The target is the Firmicutes-type C-terminal domain of a TetR transcriptional regulator from Gemmiger sp. The binding site is a largely hydrophobic helical surface, together with the N-terminus of the chain and a loop between helices. All structures and binding outcomes described here are computed predictions, and none has been measured.

Target sequence: MIGVIEEKAAGMNVREEDKAFIAHFYKYAFVGLMLEWIGRGMKEDPTTIIERVSIVTHGDIIKSLENFKTHNKF

The binder is a nanobody (VHH), numbered sequentially along its chain, with the starting sequence: QVQLQESGGGLVQPGGSLRLSCAASGSTDSIFLMGWYRQVPGKERELVATILNTGRPNFADSARGRFTISRGNAKNTVYLQMNNLKPEDTAVYYCWSLDLDYFPSLTWGQGTQVTVSS

Folding the sequences together gives this model.
């Protein structure tokens, strides 16, 4: 996820620790979904799960970056 | 980022065998999952096999029992061993990878043709 965050943040003034936090947040969620898939025997096509993650995260990464930019009280 | 290069495709008679290779290069340390899809022209892609970074494999029903998937020692290369090939296995075979730095984006190879005919 950090690679995706860096690409979307290009030209934005966002702190490195905030980008890392967003990346870690989504990484834990994704790993949790993959561990469940593994626990069910890896029977489902994993690209279906990845497509749903893409849908859930669509536009949200940019919005999260923008929210951190305007909220710098940490 | 990761780049993928497939090899090992070709023409083979029914009952024959082929070994496909997928070499990953670039920033490969975060690769979580790799696998193979195949596509017959005019049809949707079909999952063939997956392999975790731990080496645990899984197979579609059409491949189970005939195909195996494995990693090389350096974990940068994935192999698909295809045995007892049938005409219905004819397709373009695509390697793909998923890494934790670029999810949910997938990386796809350019494909390698497998043709099974008499």
């Amino acid at each position: 996820m950090i690679g995706v965050i860096e690409e979307k943040a290009a030209g934005m003034n966002v702190r490195e620790e905030d980008k890392a936090f967003i990346a870690h947040f989504y990484k834990y969620a994704f790993v949790g979904l993959m561990l469940e898939w593994i626990g069910r025997g890896m029977k489902e096509d994993p690209t279906t799960i990845i497509e749903r993650v893409s849908i859930v995260t669509h536009g949200d990464i940019i919005k999260s970056l923008e929210n951190f930019k305007t909220h710098n009280k940490f | 980022q990761v780049q993928l290069q497939e090899s090992g495709g070709g023409l083979v008679q029914p009952g024959g065998s082929l070994r496909l290779s997928c070499a990953a290069s670039g920033s490969t340390d975060s690769i979580f999952l790799m696998g193979w899809y195949r596509q017959v022209p005019g049809k949707e892609r079909e999952l063939v096999a997956t392999i975790l970074n731990t080496g645990r494999p899984n197979f579609a029903d059409s491949a189970r029992g005939r195909f195996t998937i494995s990693r090389g020692n350096a974990k940068n290369t994935v192999y698909l061993q295809m045995n007892n090939l049938k005409p219905e296995d004819t397709a373009v075979y695509y390697c793909w990878s998923l890494d934790l730095d670029y999810f949910p984006s997938l990386t796809w190879g350019q494909g390698t043709q497998v043709t099974v005919s008499s």

The first candidate carries Leu100Asn in CDR3. The leucine lies against target Lys27 and Phe30 and forms a backbone hydrogen bond with target Met1. Predicted binding is reduced, and the starting sequence remains the working design. The candidate cannot be placed reliably on the target, but a polar amide is probably a poor replacement for leucine beside an aromatic ring.

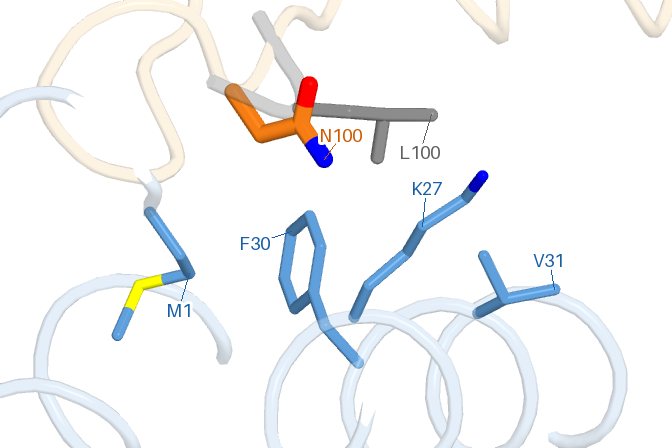
Leu100Asn is shown with the old side chain in gray, the new one in orange, and target Met1, Lys27, Phe30 and Val31 in blue. These views use one predicted model apiece and draw its polar contacts as dashes; only those that persist from model to model count as bonds in the text.

Leu98Phe alters a CDR3 residue that touches target Phe30 and Ile50. This candidate scores below the working design. Its binding geometry is uncertain, although a rigid ring may be too bulky for the space between these hydrophobic side chains.

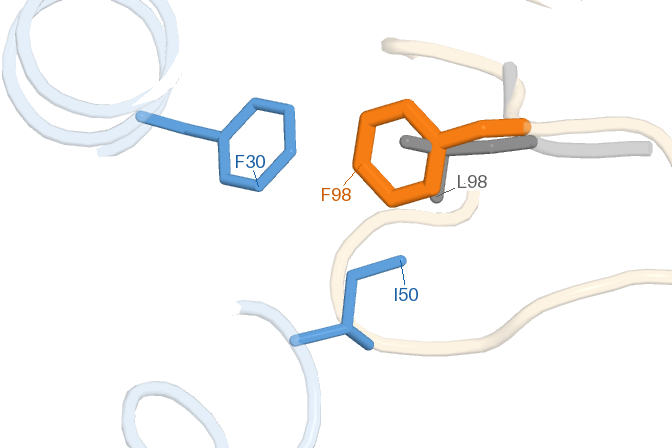
Leu98Phe is shown with target Phe30 and Ile50.

In CDR2, Leu52Trp replaces a leucine resting on target Ile38 and Met42. The swap is predicted to impair binding severely. No dependable model of the complex emerges, so crowding by the much larger indole is only an inference.

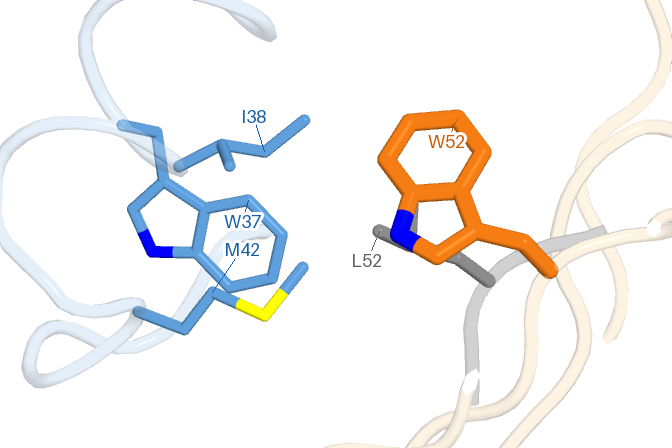
Leu52Trp appears beside target Trp37, Ile38 and Met42.

Leu52His/Asn58Glu changes the same leucine along with a CDR2 asparagine that contacts target Met42 and hydrogen bonds to its backbone. Predicted binding is reduced, and the new contacts cannot be assigned with confidence. Histidine is more polar than leucine, and glutamate lacks the hydrogen bond donor of asparagine, so either swap could be responsible.

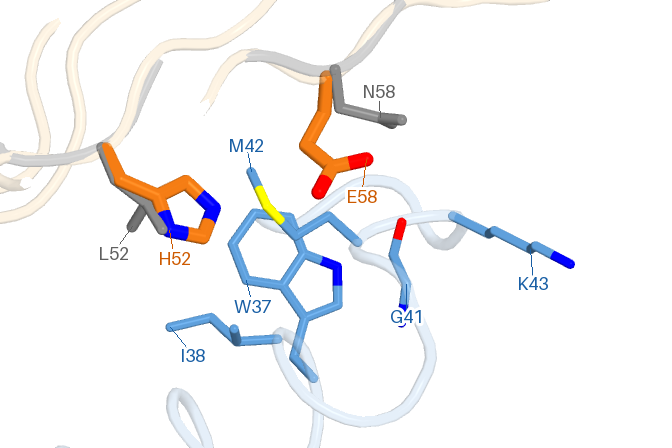
Leu52His/Asn58Glu is laid onto the earlier design's pose, with target Trp37, Ile38, Gly41, Met42 and Lys43.

Leu106Gln replaces a CDR3 leucine that sits against target Thr47 and Ile50. Predicted binding is improved, and this candidate becomes the working design. The glutamine keeps the Ile50 contact and hydrogen bonds to Thr47, suggesting that an amide suits this partly polar spot. The nanobody also shifts: its Phe32 gains target Val31 and Leu35, its Leu33 moves from target Trp37 and Pro46 to Ile38, and its Tyr37 loses a hydrogen bond to target Asp45.

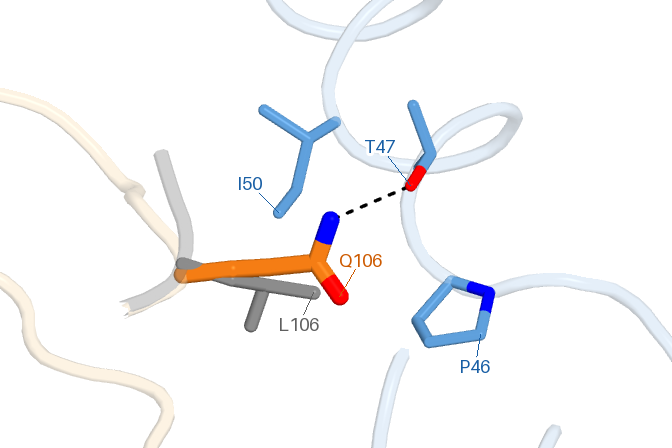
Leu106Gln is shown with target Pro46, Thr47 and Ile50, the old binder laid onto the new pose.

Met34Glu changes a residue in the binder's CDR1 that makes no consistent contact with the target. Predicted binding is essentially unchanged, and the swap is not kept. The glutamate likewise finds no steady partner, which may explain the neutral result despite some lost contacts elsewhere, including that of binder Phe32 with target Leu35.

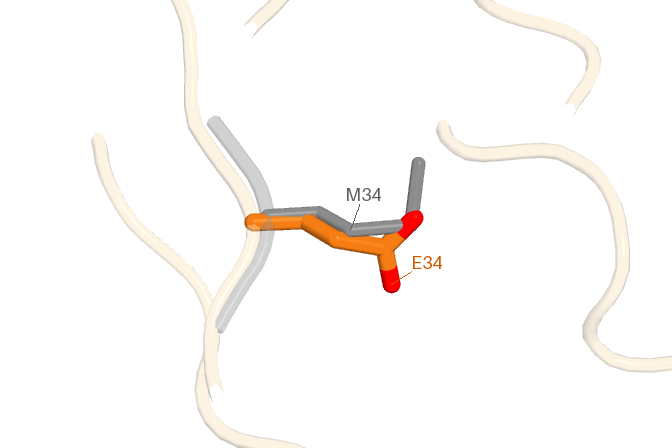
The binder's Met34Glu is shown with the old binder laid onto the new pose and no target residue near enough to draw.

Leu98Ser/Phe103Met alters two CDR3 residues. In the working design, Leu98 touches target Phe30, Met34 and Ile50, while Phe103 touches target Met1, Val53 and Ser54. The pair scores below the working design. In a shifted pose, the serine only grazes target Phe30 and Ile50, and the methionine lies against target Tyr26 and Phe30. Poorer hydrophobic packing is a plausible cause, though it cannot be pinned on either swap.

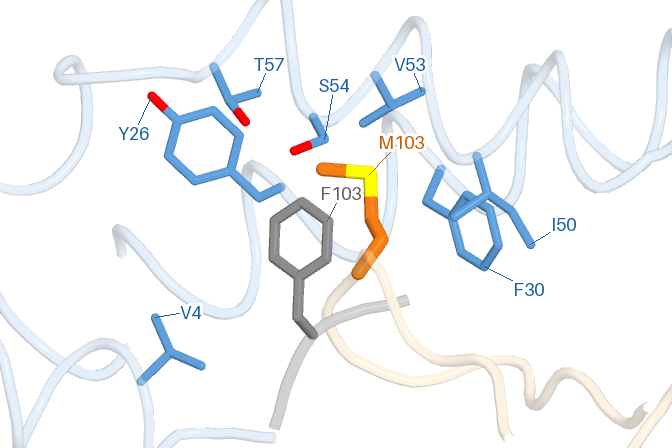
Phe103Met is shown among target Val4, Tyr26, Phe30, Ile50, Val53, Ser54 and Thr57.

The next candidate carries Phe103Met alone, replacing the ring that meets target Met1, Val53 and Ser54. It is predicted to impair binding. The methionine reaches target Met1 and Val4 but leaves Val53 and Ser54, and binder Tyr102 loses its backbone hydrogen bond with target Val4. A flexible chain seems to cover this surface less well than a phenyl ring.

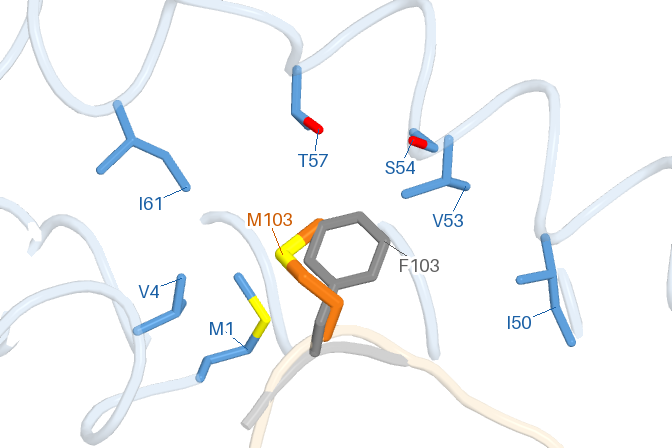
Phe103Met appears with target residues including Met1, Val4, Val53 and Ser54.

Thr54Asp/Leu98Val combines a swap at a CDR2 position lacking stable target contact with one at the leucine touching target Phe30, Met34 and Ile50. The candidate scores above the working design, and both swaps are carried forward. The aspartate makes no lasting contact, the valine retains only target Phe30, and binder Leu33 loses target Ile38. These contacts do not explain the gain, and this comparison cannot separate the two swaps.

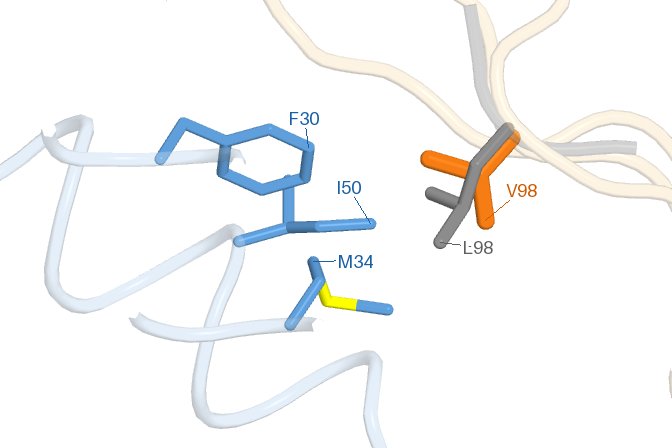
Leu98Val is shown with target Phe30, Met34 and Ile50.

Leu100Val shortens the residue that lies on target Lys27 and Phe30 and bonds through its backbone to target Met1. Predicted binding is reduced. Valine keeps both side-chain contacts but loses the hydrogen bond, while binder Phe103 gains target Val4 and binder Tyr102 stops packing against target Glu7. Branching close to the backbone may distort the loop. Together with the asparagine result, this suggests that both the shape and the hydrophobicity of leucine matter.

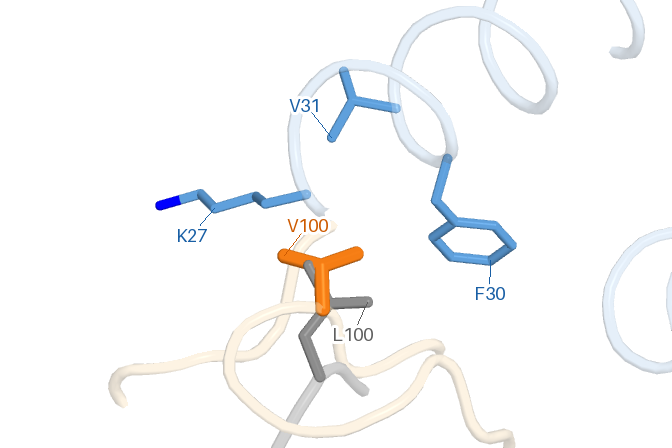
Leu100Val appears beside target Lys27, Phe30 and Val31.

Tyr102Phe removes the hydroxyl from a CDR3 tyrosine that touches target Gly3, Val4 and Glu7, hydrogen bonds to Glu7, and pairs with the target backbone at Met1 and Val4. This candidate scores far below the working design. The phenylalanine keeps only its packing against target Val4, and binder Phe103 loses target Ser54. The hydroxyl probably anchors the ring to the carboxylate and so helps align the neighboring backbone.

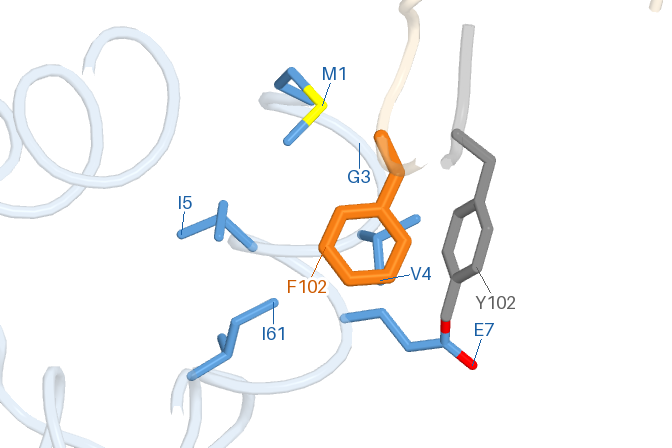
Tyr102Phe is shown with target residues including Met1, Gly3, Val4 and Glu7.

Phe32Tyr/Phe103Tyr adds a hydroxyl to two binder rings. Phe32 in CDR1 contacts target Val31, Met34 and Leu35, and Phe103 contacts target Met1, Val53 and Ser54. Predicted binding is sharply reduced. The nanobody moves, leaving its Tyr32 on target Met34 alone, while its Tyr103 meets target Val4, Tyr26, Val53, Thr57 and Ile61 and hydrogen bonds to Thr57. Burying polar groups among nonpolar side chains may cost more than that bond returns, but the share of each swap is unknown.

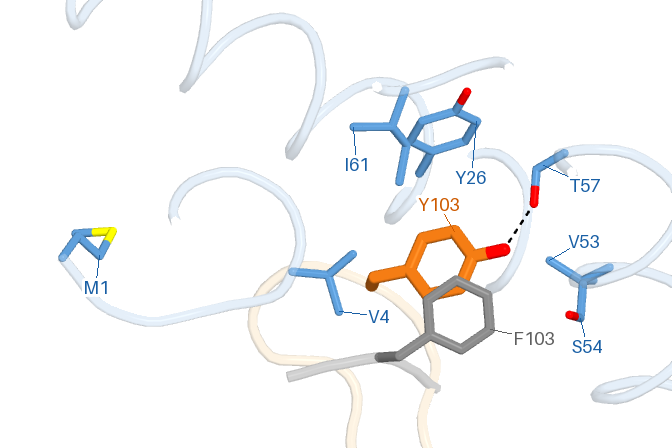
Phe103Tyr is shown among target Met1, Val4, Tyr26, Val53, Ser54, Thr57 and Ile61.

Val98Leu/Gln106Met replaces the valine on target Phe30 and the glutamine that bonds to target Thr47 and touches Ile50. The combination is predicted to impair binding. The leucine contacts target Phe30 and Ile50, and the methionine rests on target Thr47 and Ile50 without a hydrogen bond. The pose shifts, returning binder Leu33 to target Trp37 and Pro46. Either the added bulk at binder position 98 or the missing amide could account for the result.

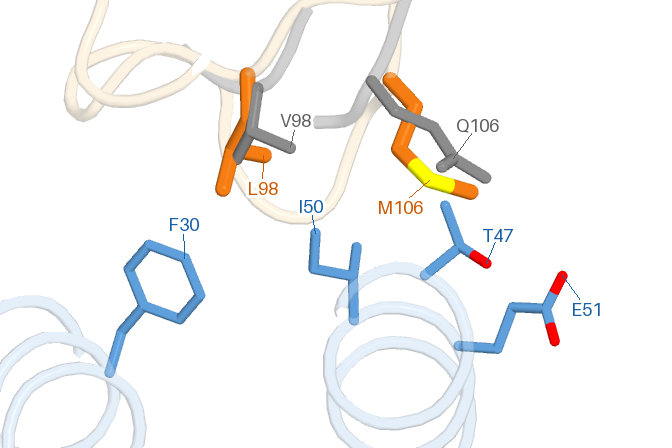
Val98Leu/Gln106Met is shown with target Phe30, Thr47, Ile50 and Glu51, the old binder laid onto the new pose.

Pro57Thr exchanges a CDR2 proline that has no regular partner on the target. Predicted binding is improved, and the swap enters the working design. The threonine only brushes target Met42, but the nanobody repositions: its Leu33 regains target Trp37 and Pro46, its Tyr37 bonds again to target Asp45, and its Phe32 leaves target Val31 and Leu35. Similar changes accompany the previous candidate, so they do not explain the gain by themselves. Removing proline may let the CDR2 backbone settle more favorably.

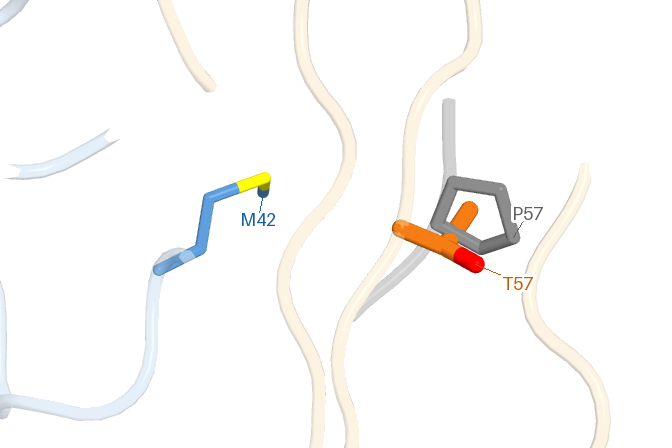
Pro57Thr appears beside target Met42, with the old binder laid onto the new pose.

Val98Leu on its own enlarges a residue that now touches target Phe30 and Ile50. The candidate scores below the working design. Leucine reaches the same partners, yet binder Leu100 and Asp101 both lose their backbone hydrogen bonds with target Met1. The extra bulk appears to displace CDR3, which fits the phenylalanine result at this position and suggests that valine contributes to the earlier gain from Thr54Asp/Leu98Val.

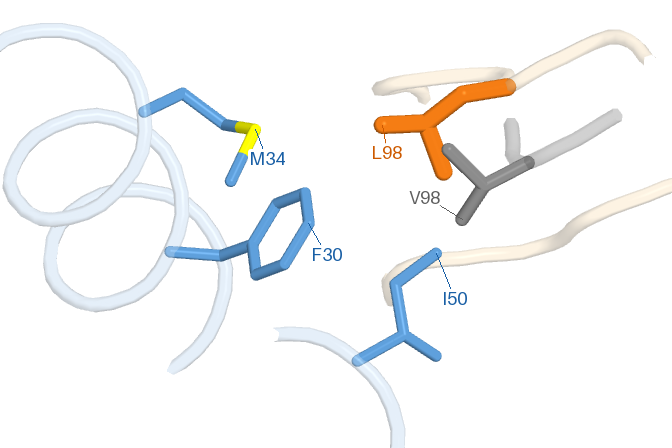
Val98Leu is shown with target Phe30, Met34 and Ile50.

Asp101Ile changes a CDR3 residue that rests against target Ile2 and forms backbone hydrogen bonds with target Met1, Ile2 and Gly3. Predicted binding is greatly reduced. The isoleucine keeps only the bond to target Met1, and binder Leu100 loses its own bond to that residue. Since these are backbone interactions, aspartate probably supports a loop shape that a branched hydrophobic residue disfavors.

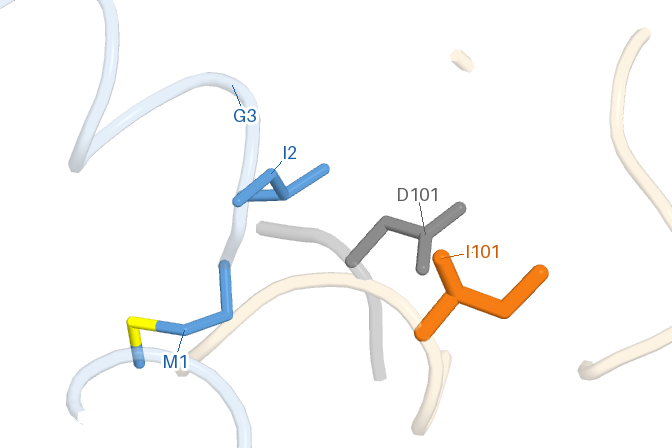
Asp101Ile appears with target Met1, Ile2 and Gly3.

Thr50Phe replaces a CDR2 threonine lying against target Pro46. This candidate scores far below the working design. The ring contacts target Trp37 and Met42 as well as Pro46, so lost contacts do not explain the drop. It may crowd a space better suited to a small residue.

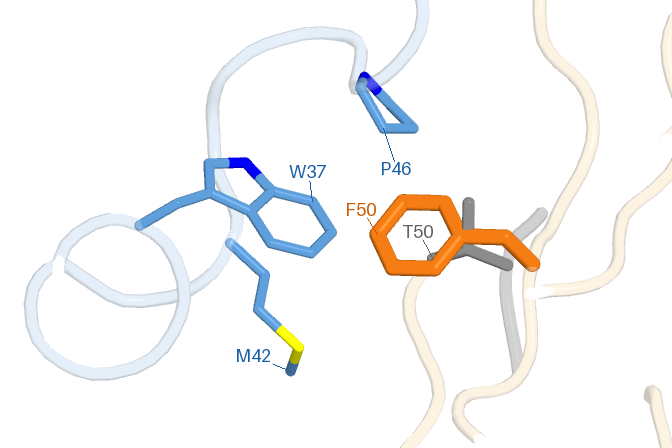
Thr50Phe is shown with target Trp37, Met42 and Pro46.

The best design overall carries Thr54Asp/Pro57Thr/Leu98Val/Leu106Gln. It scores far above the starting nanobody, and its interface is predicted with moderate confidence.

Final sequence: QVQLQESGGGLVQPGGSLRLSCAASGSTDSIFLMGWYRQVPGKERELVATILNDGRTNFADSARGRFTISRGNAKNTVYLQMNNLKPEDTAVYYCWSVDLDYFPSQTWGQGTQVTVSS

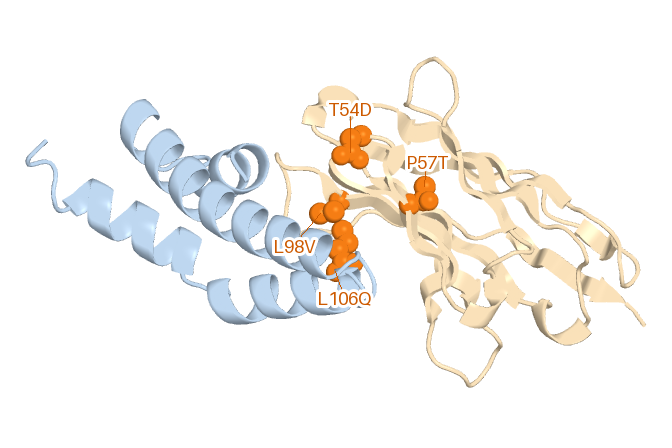
The final complex is shown with the target in pale blue, the binder in pale orange, and side chains that differ from the start as orange spheres.

Against this target, the predictions favor a CDR3 that pairs with the backbone of target Met1 to Gly3 and covers the hydrophobic surface around target Phe30. Binder Leu100, Asp101 and Tyr102 each score above every replacement tried, and phenylalanine is preferred to methionine at 103. Position 98 favors a compact hydrophobic valine over leucine or phenylalanine. Position 106 favors glutamine beside target Thr47, although the final model retains neither that hydrogen bond nor the one from binder Tyr102 to target Glu7.

In CDR2, the predictions favor a small Thr50 against target Pro46, an aliphatic Leu52 on target Ile38 and Met42, and threonine over proline at 57, with binder Asn58 bonding to the target backbone nearby. The contribution of binder Asp54 remains unresolved. The changes most clearly to avoid are large aromatic residues at binder positions 50 and 52, isoleucine at 101, loss of the hydroxyl at 102, and tyrosines at 32 and 103 together.